The starting design was a 63-residue helical minibinder directed at a DUF2383 domain-containing protein from Flavobacteriaceae.

Target sequence, possibly one domain of the protein: MKSLEKILSKLNNLLIMNYEIEKVYLEAQDLAADDNLKAFFRERSFERNEFGRQLRAEIVKLEGKPKQLNVSSSDFDRIWMNFRDLIISNNETDLMEEIYSLKKFNIEKYNELLRQINLPLSTCKLLIKQQDSIYNHMNAMKREEEFVL

Starting binder: DLEEIAVRLLQIIAFLNRLIGALENSGEASPEEIERLIRLRERVQRFYERVEAEYDAEEEAEQ

The two are predicted to dock like this:
Amino acid sequence: MKSLEKILSKLNNLLIMNYEIEKVYLEAQDLAADDNLKAFFRERSFERNEFGRQLRAEIVKLEGKPKQLNVSSSDFDRIWMNFRDLIISNNETDLMEEIYSLKKFNIEKYNELLRQINLPLSTCKLLIKQQDSIYNHMNAMKREEEFVL
Amino acid sequence: DLEEIAVRLLQIIAFLNRLIGALENSGEASPEEIERLIRLRERVQRFYERVEAEYDAEEEAEQ
Repeated sequence: MKSLEKILSKLNNLLIMNYEIEKVYLEAQDLAADDNLKAFFRERSFERNEFGRQLRAEIVKLEGKPKQLNVSSSDFDRIWMNFRDLIISNNETDLMEEIYSLKKFNIEKYNELLRQINLPLSTCKLLIKQQDSIYNHMNAMKREEEFVL
Repeated sequence: DLEEIAVRLLQIIAFLNRLIGALENSGEASPEEIERLIRLRERVQRFYERVEAEYDAEEEAEQ
């Protein structure tokens, strides 16, 4: 059961990270002046909210205790300050790079958990589905299929 | 056991997806090397589908 405790700890870290990313997108939505950019952030925040609900349900299914989502971290503050400055300055190129970097960082956190031994099958499927969604949006940004950002 | 094997195969597929994407983005691998990785992923996917089907059949029989 030591491996299950490690898996639950990492699931909670993903839960918190997804909540922090959701908050960043919600704040970015409120701050952005451009309607297309507002819509982009709104849709991303909805996706992250859904990821959080799914992760919470999985933690409960595995008889773990989901962490409280009111815990702030220095990672959120740093990420938000970078986003805020880029939105205010209307620096779309650097904003897109910051969003891309955040997605890369987040995907690696999913990879860390996906490399665990004794991962339950339901957990593995969930993590892959969420990671694939993040990856597909990252690729769409690179190929400019979401150019109306 | 079948569940553990299925998870391991899914983990390999997820790793290959990330690796192929990274190599395509970096240009560090030739198109031929990338194609070989894609074919490997397809083989692993087919193995996973067989294992999952057997796992599902075993679970159904226990009901």

The binder's first helix lay against a target loop and its flanking helices. Binder residues Glu3, Ala6 and Val7 gathered around the target's Leu121, with Val7 also reaching Leu119 and Cys124, and binder Arg8 rested on target Ile117. Further along, Leu10 met the target's Cys124 and Ile128, Gln11 its Leu114 and Gln116, and Ala14 its Ile128. From the second helix, Glu52 formed a salt bridge with target Lys125, and Tyr55 leaned on target Leu121. All structures and binding outcomes described here were predicted, not measured.

## Round 1: R8W/N25D

According to the prediction, the R8W/N25D variant bound about as well as the starting design, which remained the template, the best design so far. Tryptophan gave up the contact between Arg8 and target Ile117. Asp25, replacing an unengaged asparagine, formed a salt bridge with target Lys142, and binder Arg18 gained a hydrogen bond to target Asn111. Loss and gain may have offset each other, but neither substitution was tested alone.

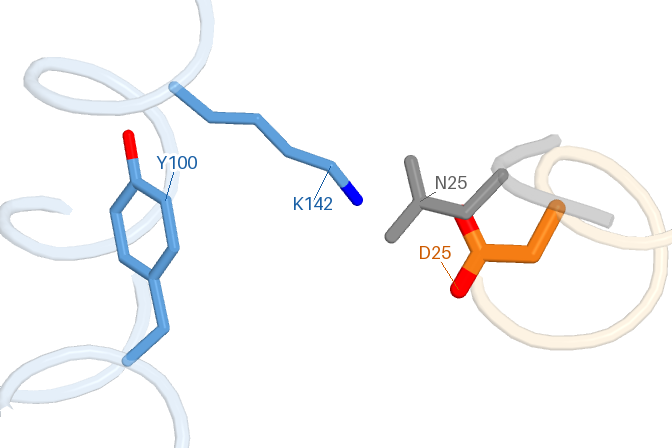
N25D, with the old side chain in gray, the new one in orange, and target Tyr100 and Lys142 in blue. These views use one predicted model apiece and draw its polar contacts as dashes; some don't hold up in repeat predictions, and the text doesn't count them.

## Round 2: E3V

With E3V, the binder likely ranked alongside the template, which was kept. Glu3 had lain against target Leu121 and hydrogen-bonded to its backbone, whereas valine only grazed the target's Leu119 and Cys124. The pose shifted: binder Val7 left target Leu119 and Leu121, Leu10 left target Cys124, and Gln11 reached target Ile128. The interface seemed able to rearrange around the missing glutamate.

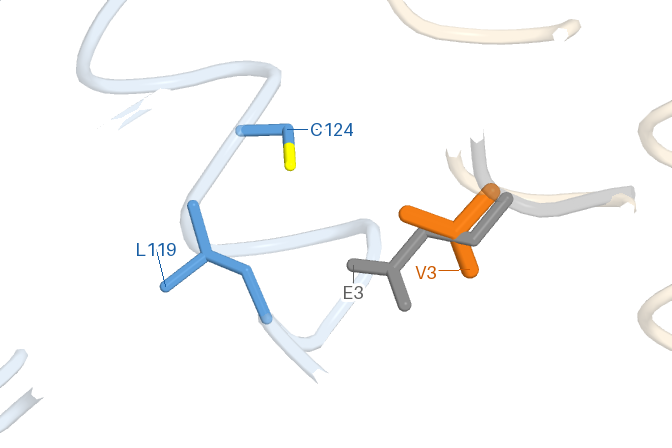
E3V beside target Leu119 and Cys124, with the old binder laid onto the new pose.

## Round 3: E4L

E4L was worth a look because it did not move predicted binding. Glu4 had no lasting contact with the target, and leucine merely brushed Ile117 in the target loop, while binder Arg8 gained a hydrogen bond to that residue's backbone. So glancing a contact probably buried little nonpolar surface. The substitution was not carried forward.

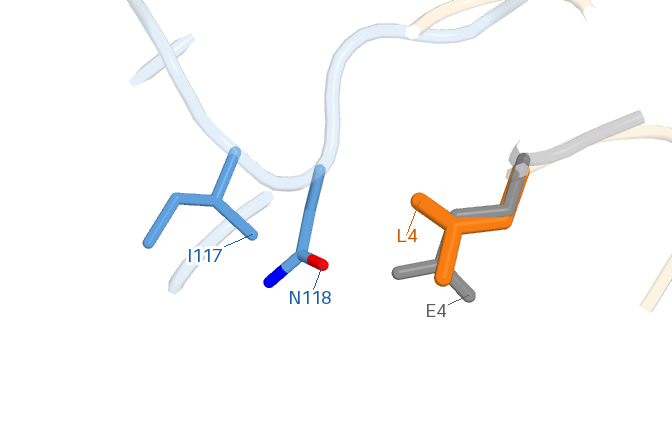
E4L near target Ile117 and Asn118.

## Round 4: Q11I

For Q11I, the computed consequence was a large improvement in binding, and this variant became the template. Gln11 had touched target Leu114 and hydrogen-bonded to the backbone of Leu114 and Gln116. Isoleucine instead set a compact hydrocarbon side chain against the target's Leu114 and Cys124.

Binder Arg8 took over hydrogen bonding to the backbone of target Leu114 and Gln116, and Glu4 gained a bond to the backbone of target Asn118, although Leu10 lost touch with target Ile128. The likely benefit was that a nonpolar patch received a nonpolar partner while the nearby backbone kept polar ones.

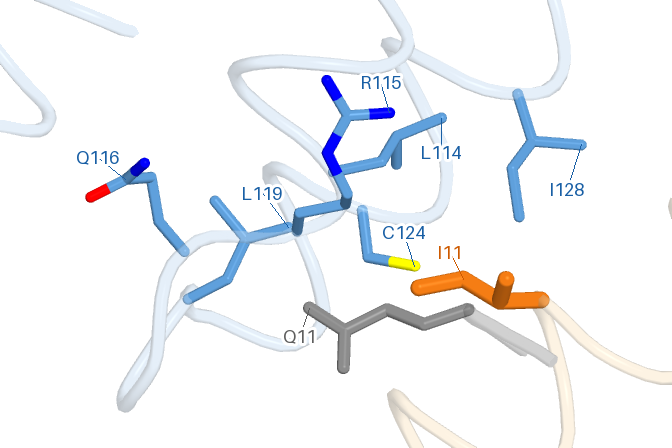
Q11I among target Leu114, Arg115, Gln116, Leu119, Cys124 and Ile128.

## Round 5: L10N

The L10N variant was predicted to bind worse than the template and was set aside. In the template, Leu10 lay against target Cys124 and Lys125; asparagine kept Cys124 but exchanged Lys125 for Ile128. Leucine suits both cysteine and the hydrocarbon stem of lysine, and a shorter, polar amide probably covered that surface less well.

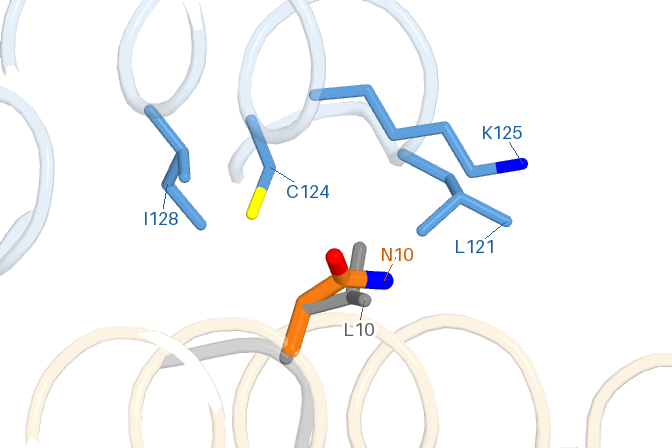
L10N facing target Leu121, Cys124, Lys125 and Ile128.

## Round 6: Y48I

With Y48I, the design fell far below the template in predicted binding, so tyrosine stayed. Tyr48, on the second helix, had only skimmed target Leu121 and Lys125, yet the variant could not be placed reliably on the target. Those light contacts did not explain so large a loss. The ring may have supported the binder's own helix packing in a way that a beta-branched side chain could not.

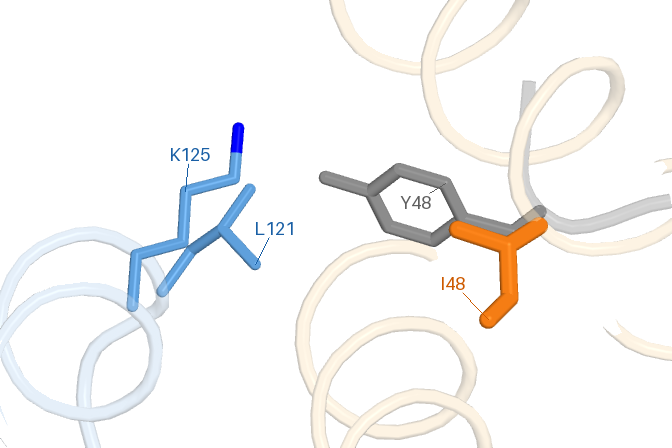
Y48I near target Leu121 and Lys125.

## Round 7: L10A

L10A merited attention because it severely impaired modelled binding, and it was dropped. Where leucine had pressed against target Cys124 and Lys125, alanine scarcely reached Cys124 and Ile128. Since alanine is nonpolar and favors helices, the loss suggested that this position needed enough bulk to span the gap to the target.

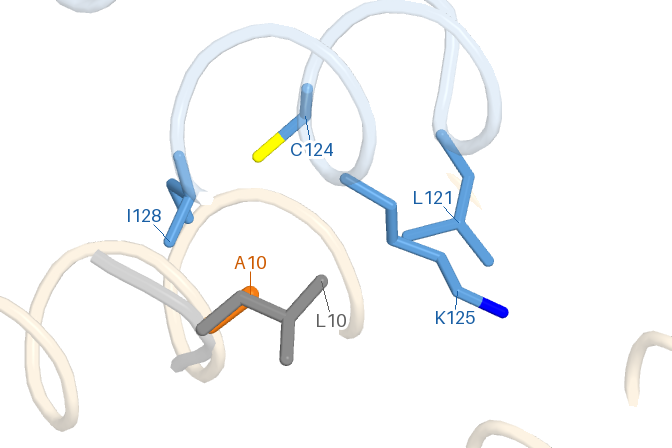
L10A with target Leu121, Cys124, Lys125 and Ile128.

## Round 8: A14M/N25D

The predicted consequence of A14M/N25D was better binding, and both substitutions joined Q11I in the template. Ala14 had touched only target Ile128, while the longer, flexible methionine reached Leu114 as well. Asn25 had made faint contact with target Arg143, and the negatively charged aspartate turned this into a salt bridge.

Wider nonpolar coverage and charge pairing were both plausible contributors. N25D had also appeared in round 1 with no net gain, but alongside R8W and with a different target partner, so the credit could not be assigned to either substitution.

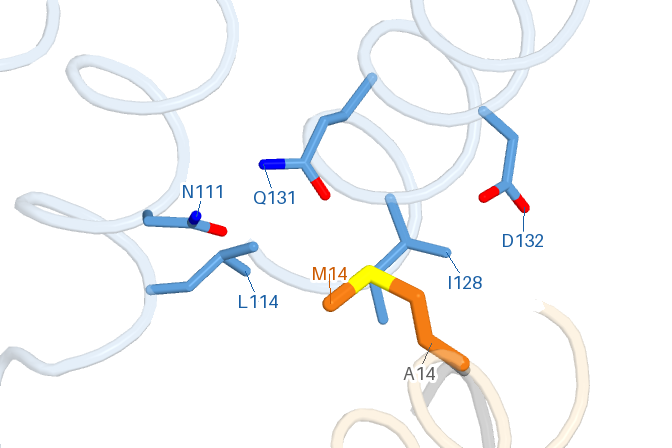
A14M among target Asn111, Leu114, Ile128, Gln131 and Asp132.

## Round 9: L10A

According to the prediction, L10A made on the updated template bound far worse than that template, and leucine was retained. Leu10 had still been resting on target Cys124 and Lys125, and with alanine no dependable binding arrangement emerged. The larger Met14, one turn along the helix, apparently could not make up for the missing bulk.

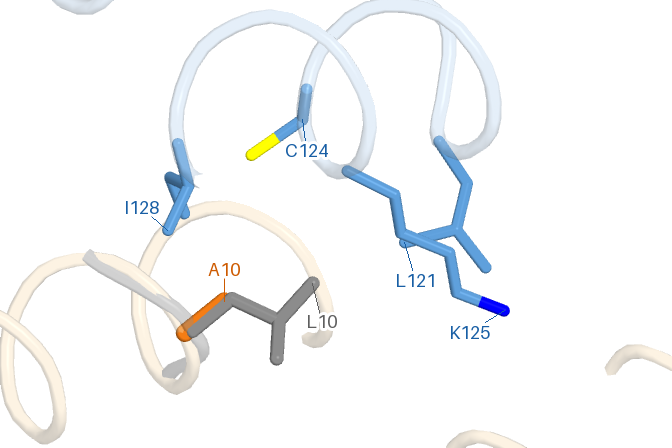
L10A laid onto the earlier design's pose, with target Leu121, Cys124, Lys125 and Ile128.

## Round 10: I11F

With I11F, expected binding ranked far below that of the template, which kept its isoleucine. Ile11 had contacted both Leu114 and Cys124 of the target, but phenylalanine held only Leu114. Binder Val7 also lost target Leu119, and the hydrogen bonds from Glu4 to the target's Asn118 backbone and from Arg8 to its Leu114 backbone disappeared. The rigid ring was probably too large to fit without disturbing its neighbors.

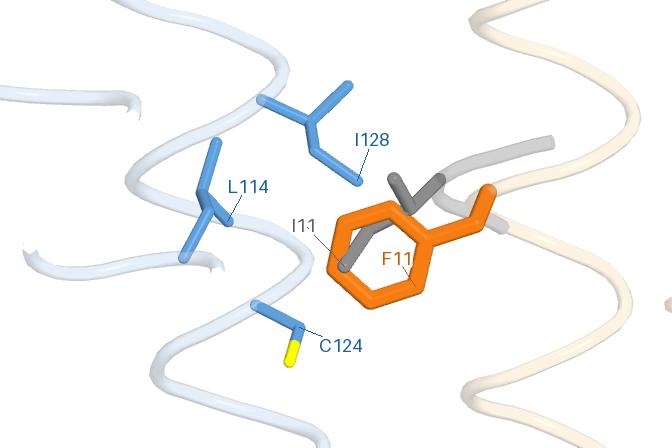
I11F beside target Leu114, Cys124 and Ile128.

## Round 11: I12T

I12T was of interest because it left computed binding about the same, and the template stood. Although next in sequence to Ile11, neither Ile12 nor its replacement engaged the target steadily. Consecutive side chains on a helix point about 100 degrees apart, which probably explained why a smaller, polar residue was tolerated here.

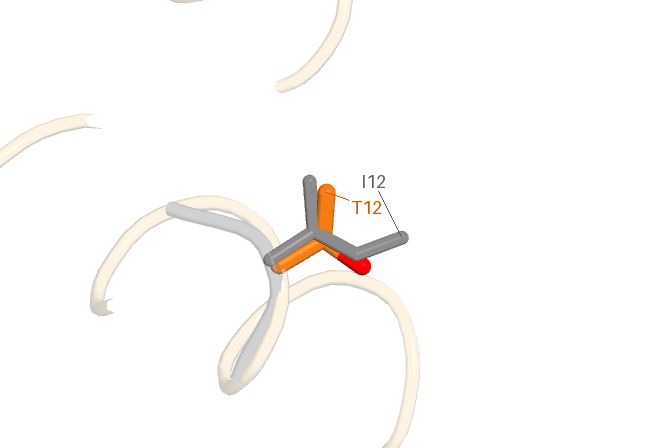
I12T, with no target residue close enough to be drawn.

## Round 12: E28K

For E28K, the predicted result was that binding held, and the substitution was not adopted. Position 28 lay in a binder loop, where neither glutamate nor lysine kept contact with the target. Reversing the charge presumably mattered little without a partner across the interface.

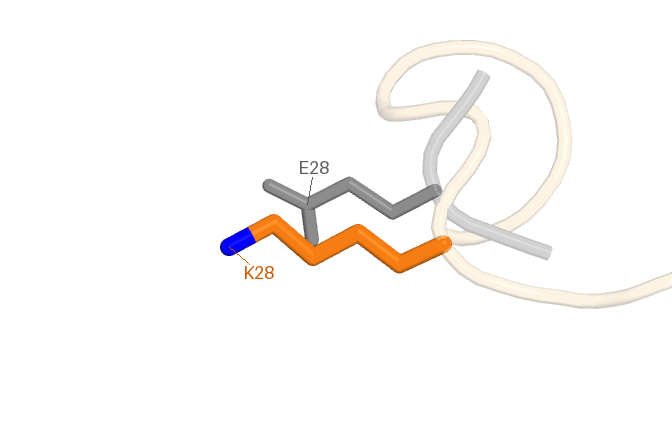
E28K, with no target residue near enough to appear.

## Round 13: Y48F

The Y48F variant was modelled to bind much like the template, which stayed unchanged. Phenylalanine made the same light contacts as tyrosine with target Leu121 and Lys125. Set beside the large loss with Y48I, this suggested that the aromatic ring mattered and its hydroxyl group was dispensable.

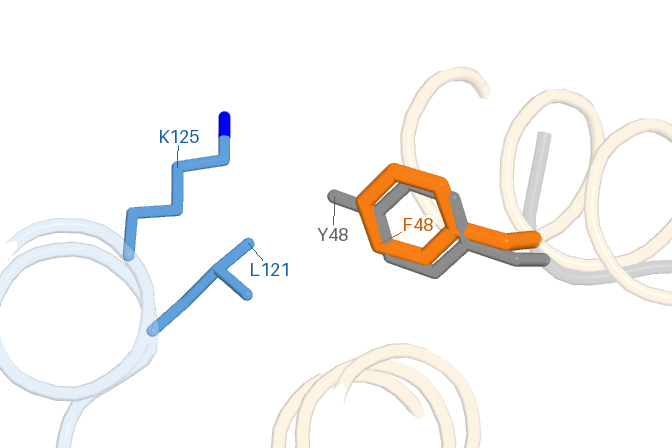
Y48F alongside target Leu121 and Lys125.

## Round 14: R18L

With R18L, the binder was predicted to rank far below the template, so arginine remained. In the template, Arg18 hydrogen-bonded to target Gln131, lay against Gln131 and Tyr135, and formed a salt bridge with Asp132. The leucine variant had no trustworthy placement on the target. Leucine offers hydrocarbon surface but lacks the reach, positive charge and hydrogen-bond donors that this more polar patch appeared to require.

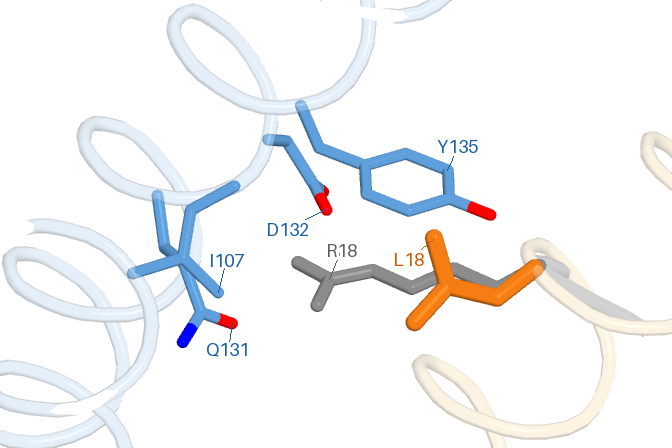
R18L laid onto the earlier design's pose, with target Ile107, Gln131, Asp132 and Tyr135.

## Round 15: N17K/Y55F

N17K/Y55F deserved a look because it made little difference to predicted binding; neither substitution was kept. Binder position 17 had no stable target contact as asparagine or lysine. Phe55 rested on target Leu121 as Tyr55 had, consistent with the ring supplying that contact without help from the hydroxyl.

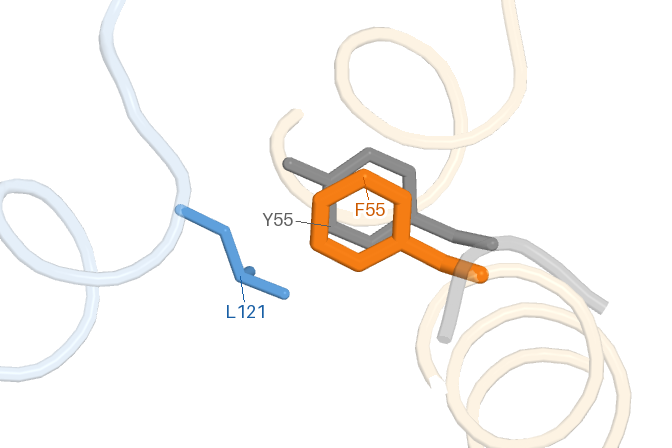
Y55F next to target Leu121.

## Round 16: I11Y

The computed consequence of I11Y was much weaker binding, and the template was retained. Isoleucine had fitted against target Leu114 and Cys124, whereas the tyrosine variant could not be positioned with confidence. Together with I11F, this pointed to a site with too little room for an aromatic ring, with or without a hydroxyl.

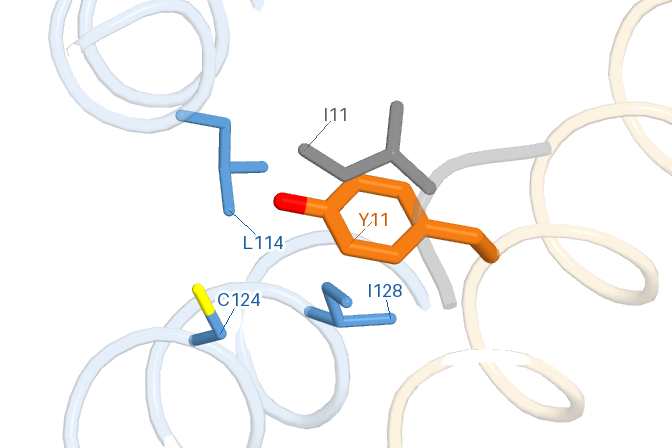
I11Y with target Leu114, Cys124 and Ile128.

## The final design and what the target favored

The best design was Q11I/A14M/N25D, the template since round 8. It was predicted to bind far better than the starting design, and its interface was modelled with confidence.

Final binder: DLEEIAVRLLIIIMFLNRLIGALEDSGEASPEEIERLIRLRERVQRFYERVEAEYDAEEEAEQ

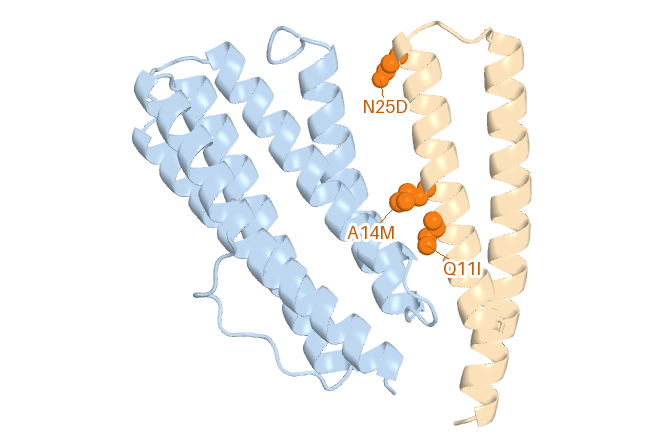
The whole final complex, with the target in pale blue, the binder in pale orange, and the Q11I/A14M/N25D side chains as orange spheres.

The predictions favored an aliphatic face on the binder's first helix, covering the target's Leu114, Leu119, Leu121, Cys124 and Ile128. The clearest preferences were for compact isoleucine at binder position 11 and the full bulk of leucine at 10. Ala6, Val7 and Met14 extended this face, though methionine was favored only in combination with Asp25. On the second helix, an aromatic ring was preferred at 48, and tyrosine or phenylalanine served at both 48 and 55.

Around that core, the predictions favored polar partners, above all Arg18 opposite the target's Gln131, Asp132 and Tyr135. Binder Glu3, Glu4 and Arg8 bonded to the target backbone, while Asp25 and Glu52 paired with target Arg143 and Lys125, although their individual value in the final design was not tested. Binder positions 12, 17 and 28 tolerated the changes tried. The substitutions to avoid, on these predictions, were an aromatic ring or a return to glutamine at 11, a small or polar side chain at 10, and an aliphatic replacement for either the arginine at 18 or the ring at 48.